The target is S-adenosylmethionine decarboxylase proenzyme.

Target sequence: MRTEGKHVIMDISGCNLDLLNNLTFLKKLLVEAAERANATVLNVAFHHFTPQGVSGVAVISESHLSIHTWPEYGYAALDFYTCGDIDPKAACKFVADSLEASHIQTTVVSRGEKIKGKYLHRVESTSSERNGKELSLLP

Starting nanobody, numbered sequentially along its chain: QLQLVESGGGLVQAGGSLRLSCTASGSTLSMGWFRQGPGKEREFVAYIIYYTRIIYYADSVKGRFTISRDNAKNTLYLQMNSLKSEDTAVYYCAAHSLKYNGRHVWGKGTRVTVSS

Predicted structure:
């Protein structure tokens, strides 16, 4: 499969505000997410905005994983595009859980399908979940 | 309100070891250590995500520092080995509160000085 891939977009909110503004943690997090998905990270590029917020990308052998954060709103936008044998939805979910997101919306897009000489995409699914796990008191 | 109290800081020779403790006054979820060196911004050191149990280390401390948590004592630890002068900083404990407002509660910090 030369051009076909999956692109996951994910909007997460109710996140850990301090982690959303932590550049070194977010870099480590994206690298970890890619590695747990058996991707090879080739390079990373991150920028910390003033007064807050982070934009970053991990370039992987099979394409990329990116994040942009709005710590002031507890919100981040993720996307993971891959044409390899990787589950991009699971990797994005790992990032969302590590940022302690309570709300997640996910769209899965099939990309790069060649039909009658044109390269097309289609939306496979859109789903939402309340990932706000109730906090249990520890003894 | 949740309070975090760090202890265990001090003066130590390069190559030495030190163990930091952070006792929480109430239930916590994710917890971690951050540090602020002279003239630097506060930086991430080590963090435990409660739900996934995944531990993250900054590259500068990986292999030398170990974070752990004793739930019975409501205490977070940072075992620091093979200390370098670059590890000199005020070390802060952070915890995610029970309310999902998304903010850390921070301790007052404990100073670690590594002499060469």
């Amino acid at each position: 499969m030369r051009t076909e891939g999956k692109h996951v977009i994910m909007d997460i909110s109710g996140c850990n505000l301090d982690l959303l503004n932590n550049l070194t943690f977010l870099k480590k997090l994206l690298v970890e997410a890619a590695e747990r998905a058996n991707a090879t990270v080739l390079n990373v590029a991150f920028h910390h905005f003033t007064p807050q917020g982070v934009s970053g990308v991990a370039v992987i052998s099979e394409s990329h994983l990116s994040i942009h954060t709005w710590p002031e709103y507890g919100y981040a936008a993720l996307d993971f595009y891959t044409c390899g044998d990787i589950d991009p939805k699971a990797a994005c979910k790992f990032v969302a859980d590590s940022l302690e997101a309570s709300h997640i919306q996910t769209t899965v897009v099939s990309r790069g399908e060649k039909i009658k000489g044109k390269y097309l995409h289609r939306v496979e699914s859109t789903s939402s979940e309340r990932n706000g796990k109730e906090l249990s008191l520890l003894p | 309100q949740l309070q975090l109290v760090e202890s265990g800081g001090g003066l130590v020779q390069a190559g030495g070891s030190l163990r930091l403790s952070c006792t929480a006054s109430g239930s916590t979820l994710s917890m971690g250590w951050f540090r602020q060196g002279p003239g630097k911004e506060r930086e991430f050191v080590a963090y435990i995500i409660y739900y996934t149990r995944i531990i993250y280390y900054a590259d500068s401390v990986k292999g030398r520092f170990t974070i752990s948590r004793d739930n019975a004592k409501n205490t977070l630890y940072l075992q620091m080995n093979s200390l370098k002068s670059e590890d000199t900083a005020v070390y802060y404990c952070a915890a995610h509160s029970l309310k999902y407002n998304g903010r850390h509660v921070w301790g007052k910090g404990t100073r670690v000085t590594v002499s060469s």

All structures and binding effects here are computed rather than measured.

## Round 1: Y47M and Y51T

The variant carrying Y47M and Y51T is predicted to bind far worse than the starting design, our first parent. Binder Y47 hydrogen-bonds to target N16 and rests against target L19 and F25, while binder Y51 hydrogen-bonds to the backbone of target K133. The variant cannot be placed reliably, and neither mutation can be singled out.

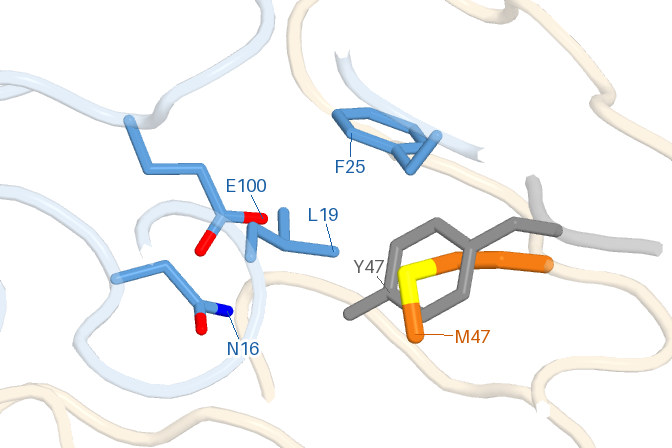
Y47M, with the old side chain gray, the new one orange, and target N16, L19, F25 and E100 blue. The close-ups each come from a single predicted structure, whose polar contacts are dashed; the text follows the consensus of the predictions, so the two can differ.

## Round 2: L29T and S30I

Putting L29T and S30I on the binder sends predicted binding far below the parent's. Binder L29 touches target L135, and binder S30 hydrogen-bonds to target E100. Isoleucine lacks serine's hydroxyl, which may matter, but with paired mutations and no trustworthy model the cause stays open.

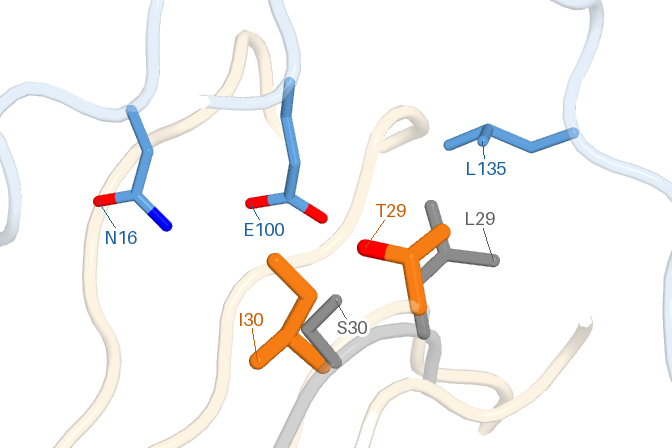
L29T and S30I, overlaid on the parent's pose, with target N16, E100 and L135.

## Round 3: H96F

With H96F in place, the binder is expected to bind worse. The parent's histidine lies against target E100 and hydrogen-bonds to it. Phenylalanine cannot make that bond, but its placement is uncertain, so the contacts do not settle the cause.

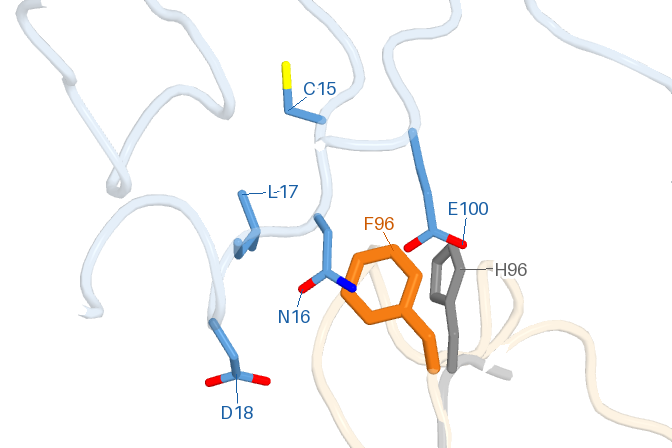
H96F, overlaid on the parent's pose, near target N16, D18 and E100.

## Round 4: R103S

Against the target, the R103S form is predicted to perform far worse than the parent. Binder R103 leans on target L17, and the variant has no dependable pose. Arginine's long hydrocarbon stem may supply packing that serine is too short to replace.

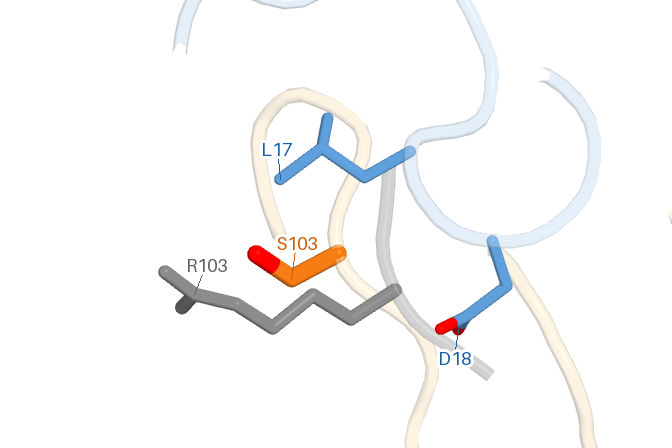
R103S beside target L17 and D18.

## Round 5: H96N

H96N appears to impair binding in the model. Asparagine could in principle replace histidine's hydrogen bond to target E100, but no reliable structure shows whether it does. The parent stays.

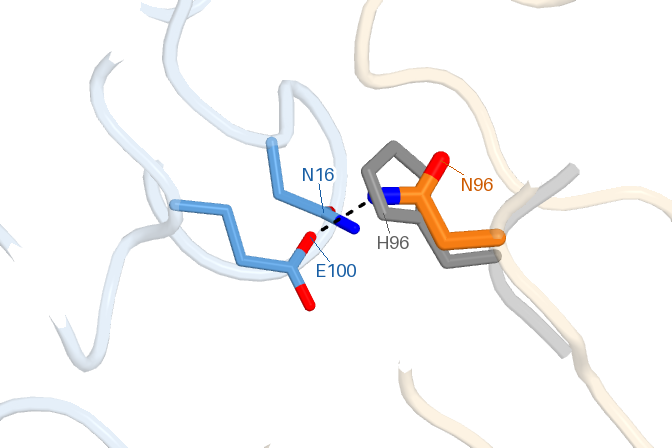
H96N with target N16 and E100.

## Round 6: I54S and H104N

Together, I54S and H104N are predicted to weaken binding greatly. Binder I54 contacts target F94, while binder H104 hydrogen-bonds to target N16 and sits against target D18. Both replacements are smaller and might lose packing, but the uncertain complex cannot tell us which matters.

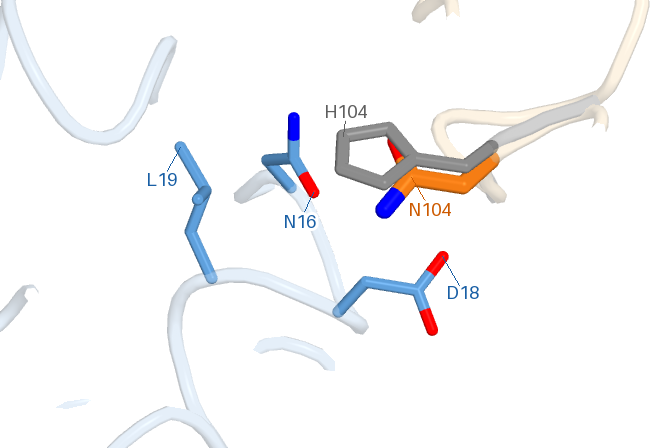
H104N, overlaid on the parent's pose, with target N16, D18 and L19.

## Round 7: Y51F

The computed verdict on Y51F is strongly detrimental. The mutation removes only a hydroxyl, suggesting that tyrosine's hydrogen bond to the backbone of target K133 helps hold this parent in place. Where the phenylalanine sits is unresolved.

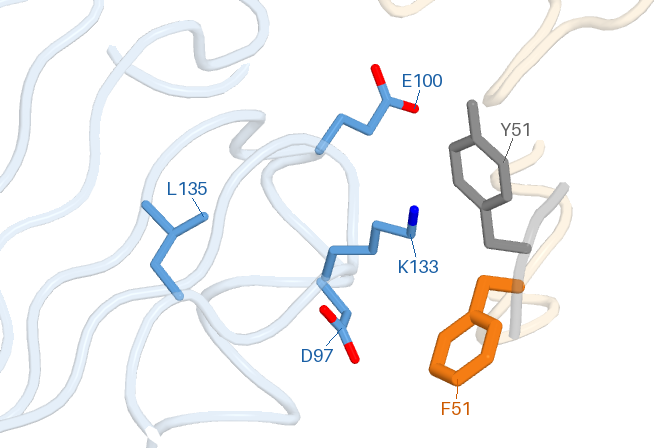
Y51F among target D97, E100, K133 and L135.

## Round 8: Y47H and N101L

With Y47H and N101L on the binder, predicted binding drops steeply, leaving no credible pose. Binder N101 only grazes target L17, whereas binder Y47 covers target L19 and F25. Losing the tyrosine is a plausible cause, as in round 1, though neither round isolates it. The starting design remains the parent.

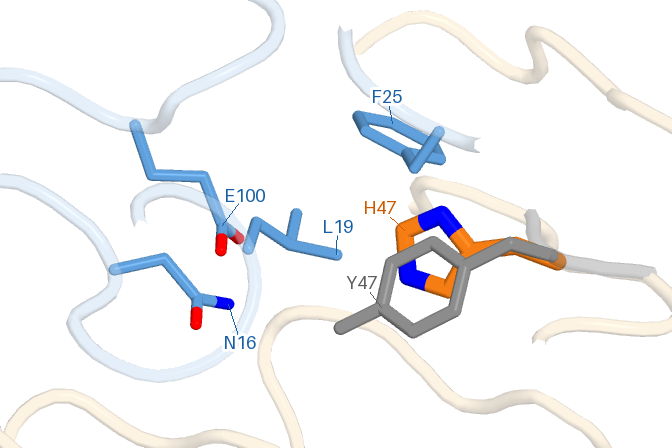
Y47H, overlaid on the parent's pose, with target N16, L19 and F25.

## Round 9: L98R

Carrying L98R, the binder is expected to bind far better, and it becomes the parent. Leucine touches target L135; arginine instead hydrogen-bonds to the backbones of target G14 and E100 and lies against target S102. Its long reach and hydrogen-bond donors probably suit these backbone carbonyls.

Elsewhere, binder Y51 and T52 gain contact with target D97, and binder Y57 gains a backbone hydrogen bond to target K28.

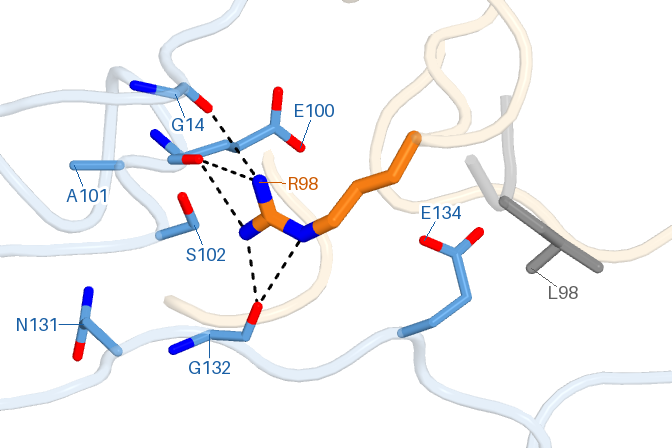
L98R, with the old binder overlaid on the new pose, near target G14, E100 and S102.

## Round 10: H104M

The H104M form is predicted to outperform the parent and is carried forward. Methionine gives up histidine's hydrogen bond to target N16 but keeps the packing and backbone hydrogen bond with target D18. The side-chain bond thus seems dispensable. A flexible nonpolar chain may fit better, although no new contact explains the gain.

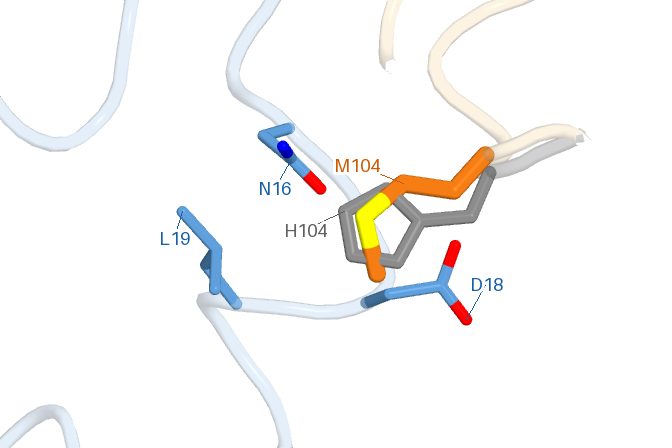
H104M beside target N16, D18 and L19.

## Round 11: L29K

L29K appears to have little effect on modelled binding and is not kept. Leucine in this parent touches target E134, while lysine merely brushes target E100. Binder R98 also loses its bonds to the target backbone, so those bonds alone may not explain arginine's advantage.

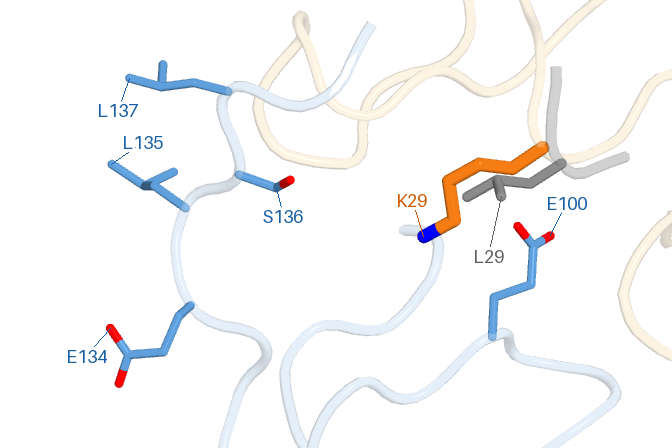
L29K near target E100, E134 and L135.

## Round 12: Y56Q

The calculations predict that Y56Q weakens binding. Tyrosine spreads across the target's helical residues F25, L29 and E32 and hydrogen-bonds to target S98. Of these, glutamine retains only F25, suggesting that this surface favors a broad ring. Binder L29 and I54 also lose contact with target E134 and R36, respectively.

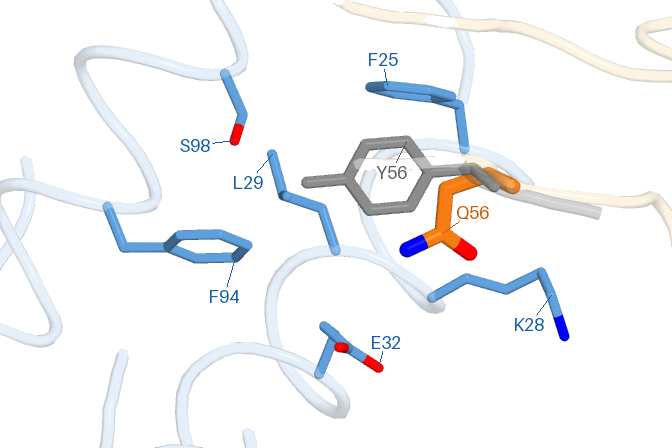
Y56Q against target F25, L29, E32 and S98.

## Round 13: H96N

On the present parent, H96N is computed to be about neutral and is not adopted. Asparagine keeps the hydrogen bond to target E100 and the contact with target N16, but no longer packs against E100. The same mutation is unfavorable in round 5, so its effect depends on the surrounding sequence.

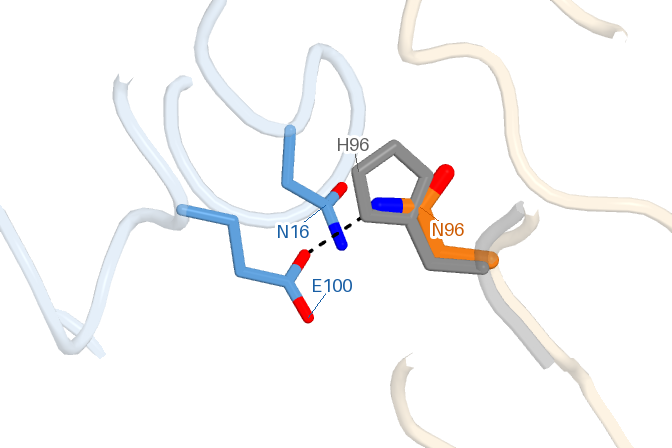
H96N beside target N16 and E100.

## Round 14: I49K

I49K takes predicted binding far below the parent's. Isoleucine sits against target S98 and E100. Lysine might seem a natural partner for that glutamate, yet no convincing complex emerges. Burying a charge in a close-packed spot may cost more than pairing returns.

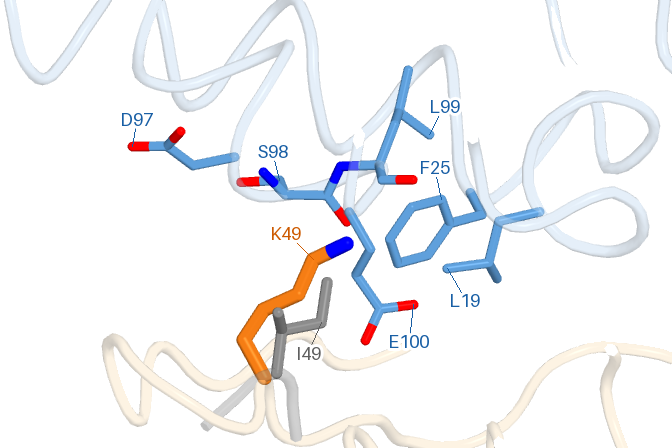
I49K, overlaid on the parent's pose, with target F25, S98 and E100.

## Round 15: I54S and H96F

With I54S and H96F in place, the binder is expected to bind far better, and both pass into the parent. Serine keeps contact with target F94 but loses target R36. Phenylalanine lies against target N16 and E100 without histidine's hydrogen bond. Binder T52 now touches target F94 and hydrogen-bonds to target S98, and binder M104 reaches target N16.

The interface may be settling more snugly, but neither mutation can take the credit alone. Both occur in unfavorable variants of the starting design, again pointing to context.

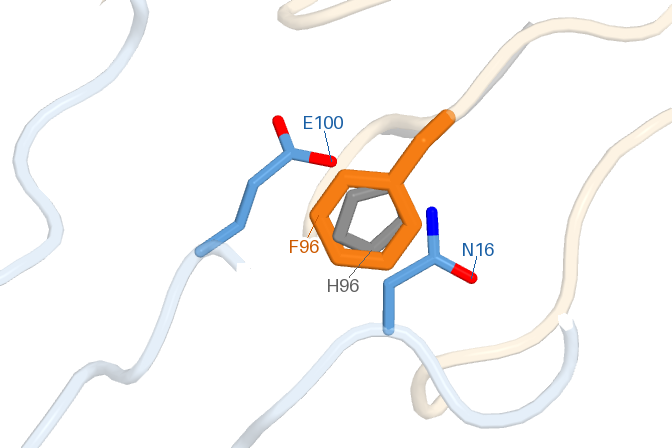
H96F with target N16 and E100.

## Round 16: M104N

The M104N form is predicted to perform far worse than the parent. Asparagine and binder Y47 each gain a hydrogen bond to target N16. However, methionine's packing against N16 disappears, binder Y47 leaves target F25, and binder T52 loses its bond to target S98. As in round 10, nonpolar fit seems worth more here than a polar bond.

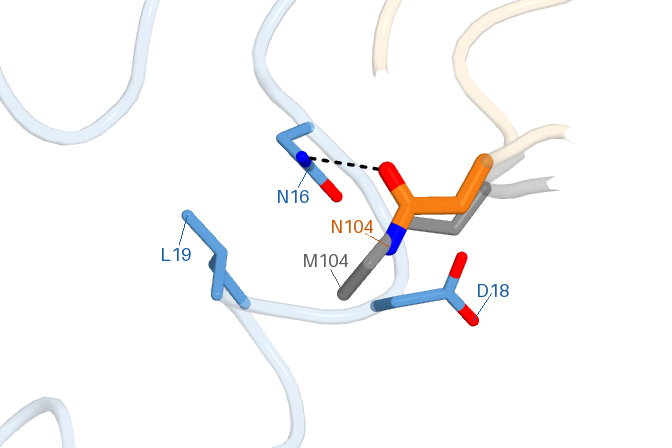
M104N beside target N16, D18 and L19.

## What the target wants

The best design overall comes from round 15. It carries I54S, H96F, L98R and H104M, has a confidently modelled interface, and is predicted to bind far better than the start.

Final sequence: QLQLVESGGGLVQAGGSLRLSCTASGSTLSMGWFRQGPGKEREFVAYIIYYTRSIYYADSVKGRFTISRDNAKNTLYLQMNSLKSEDTAVYYCAAFSRKYNGRMVWGKGTRVTVSS

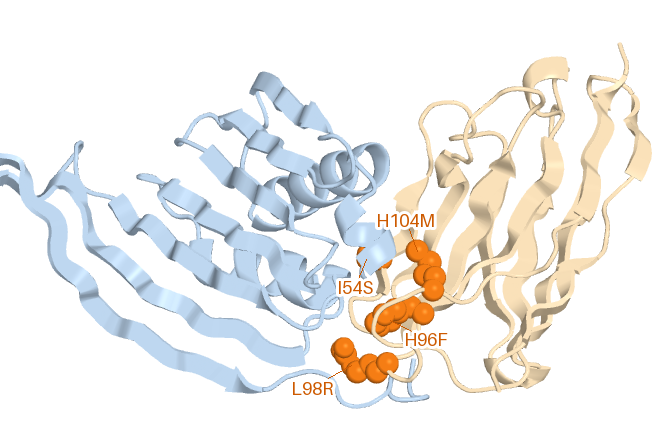
The final complex, with the target pale blue, the binder pale orange, and side chains that differ from the start as orange spheres.

The predictions favor arginine at binder position 98, reaching the backbone of target G14 and E100, and methionine at 104, lying against target N16 and D18. They favor tyrosine at 56 across the helical surface around target F25, which binder F44, Y47 and I49 also cover. With R98 and M104 present, they favor serine at 54 together with phenylalanine at 96.

They also support keeping binder Y51 and R103, which finally rest against target D97 and L17. The case for binder Y47 and S30 is less direct, since each changes only alongside another mutation. The salt bridge from binder D59 to target K28 and the backbone bond from binder G102 to target L17 persist but are untested.

On the binder, the predictions argue against lysine at 49, phenylalanine at 51, glutamine at 56, serine at 103 and asparagine at 104. They favor preserving packing over adding a hydrogen bond at its expense, and retesting a rejected mutation once the parent has changed.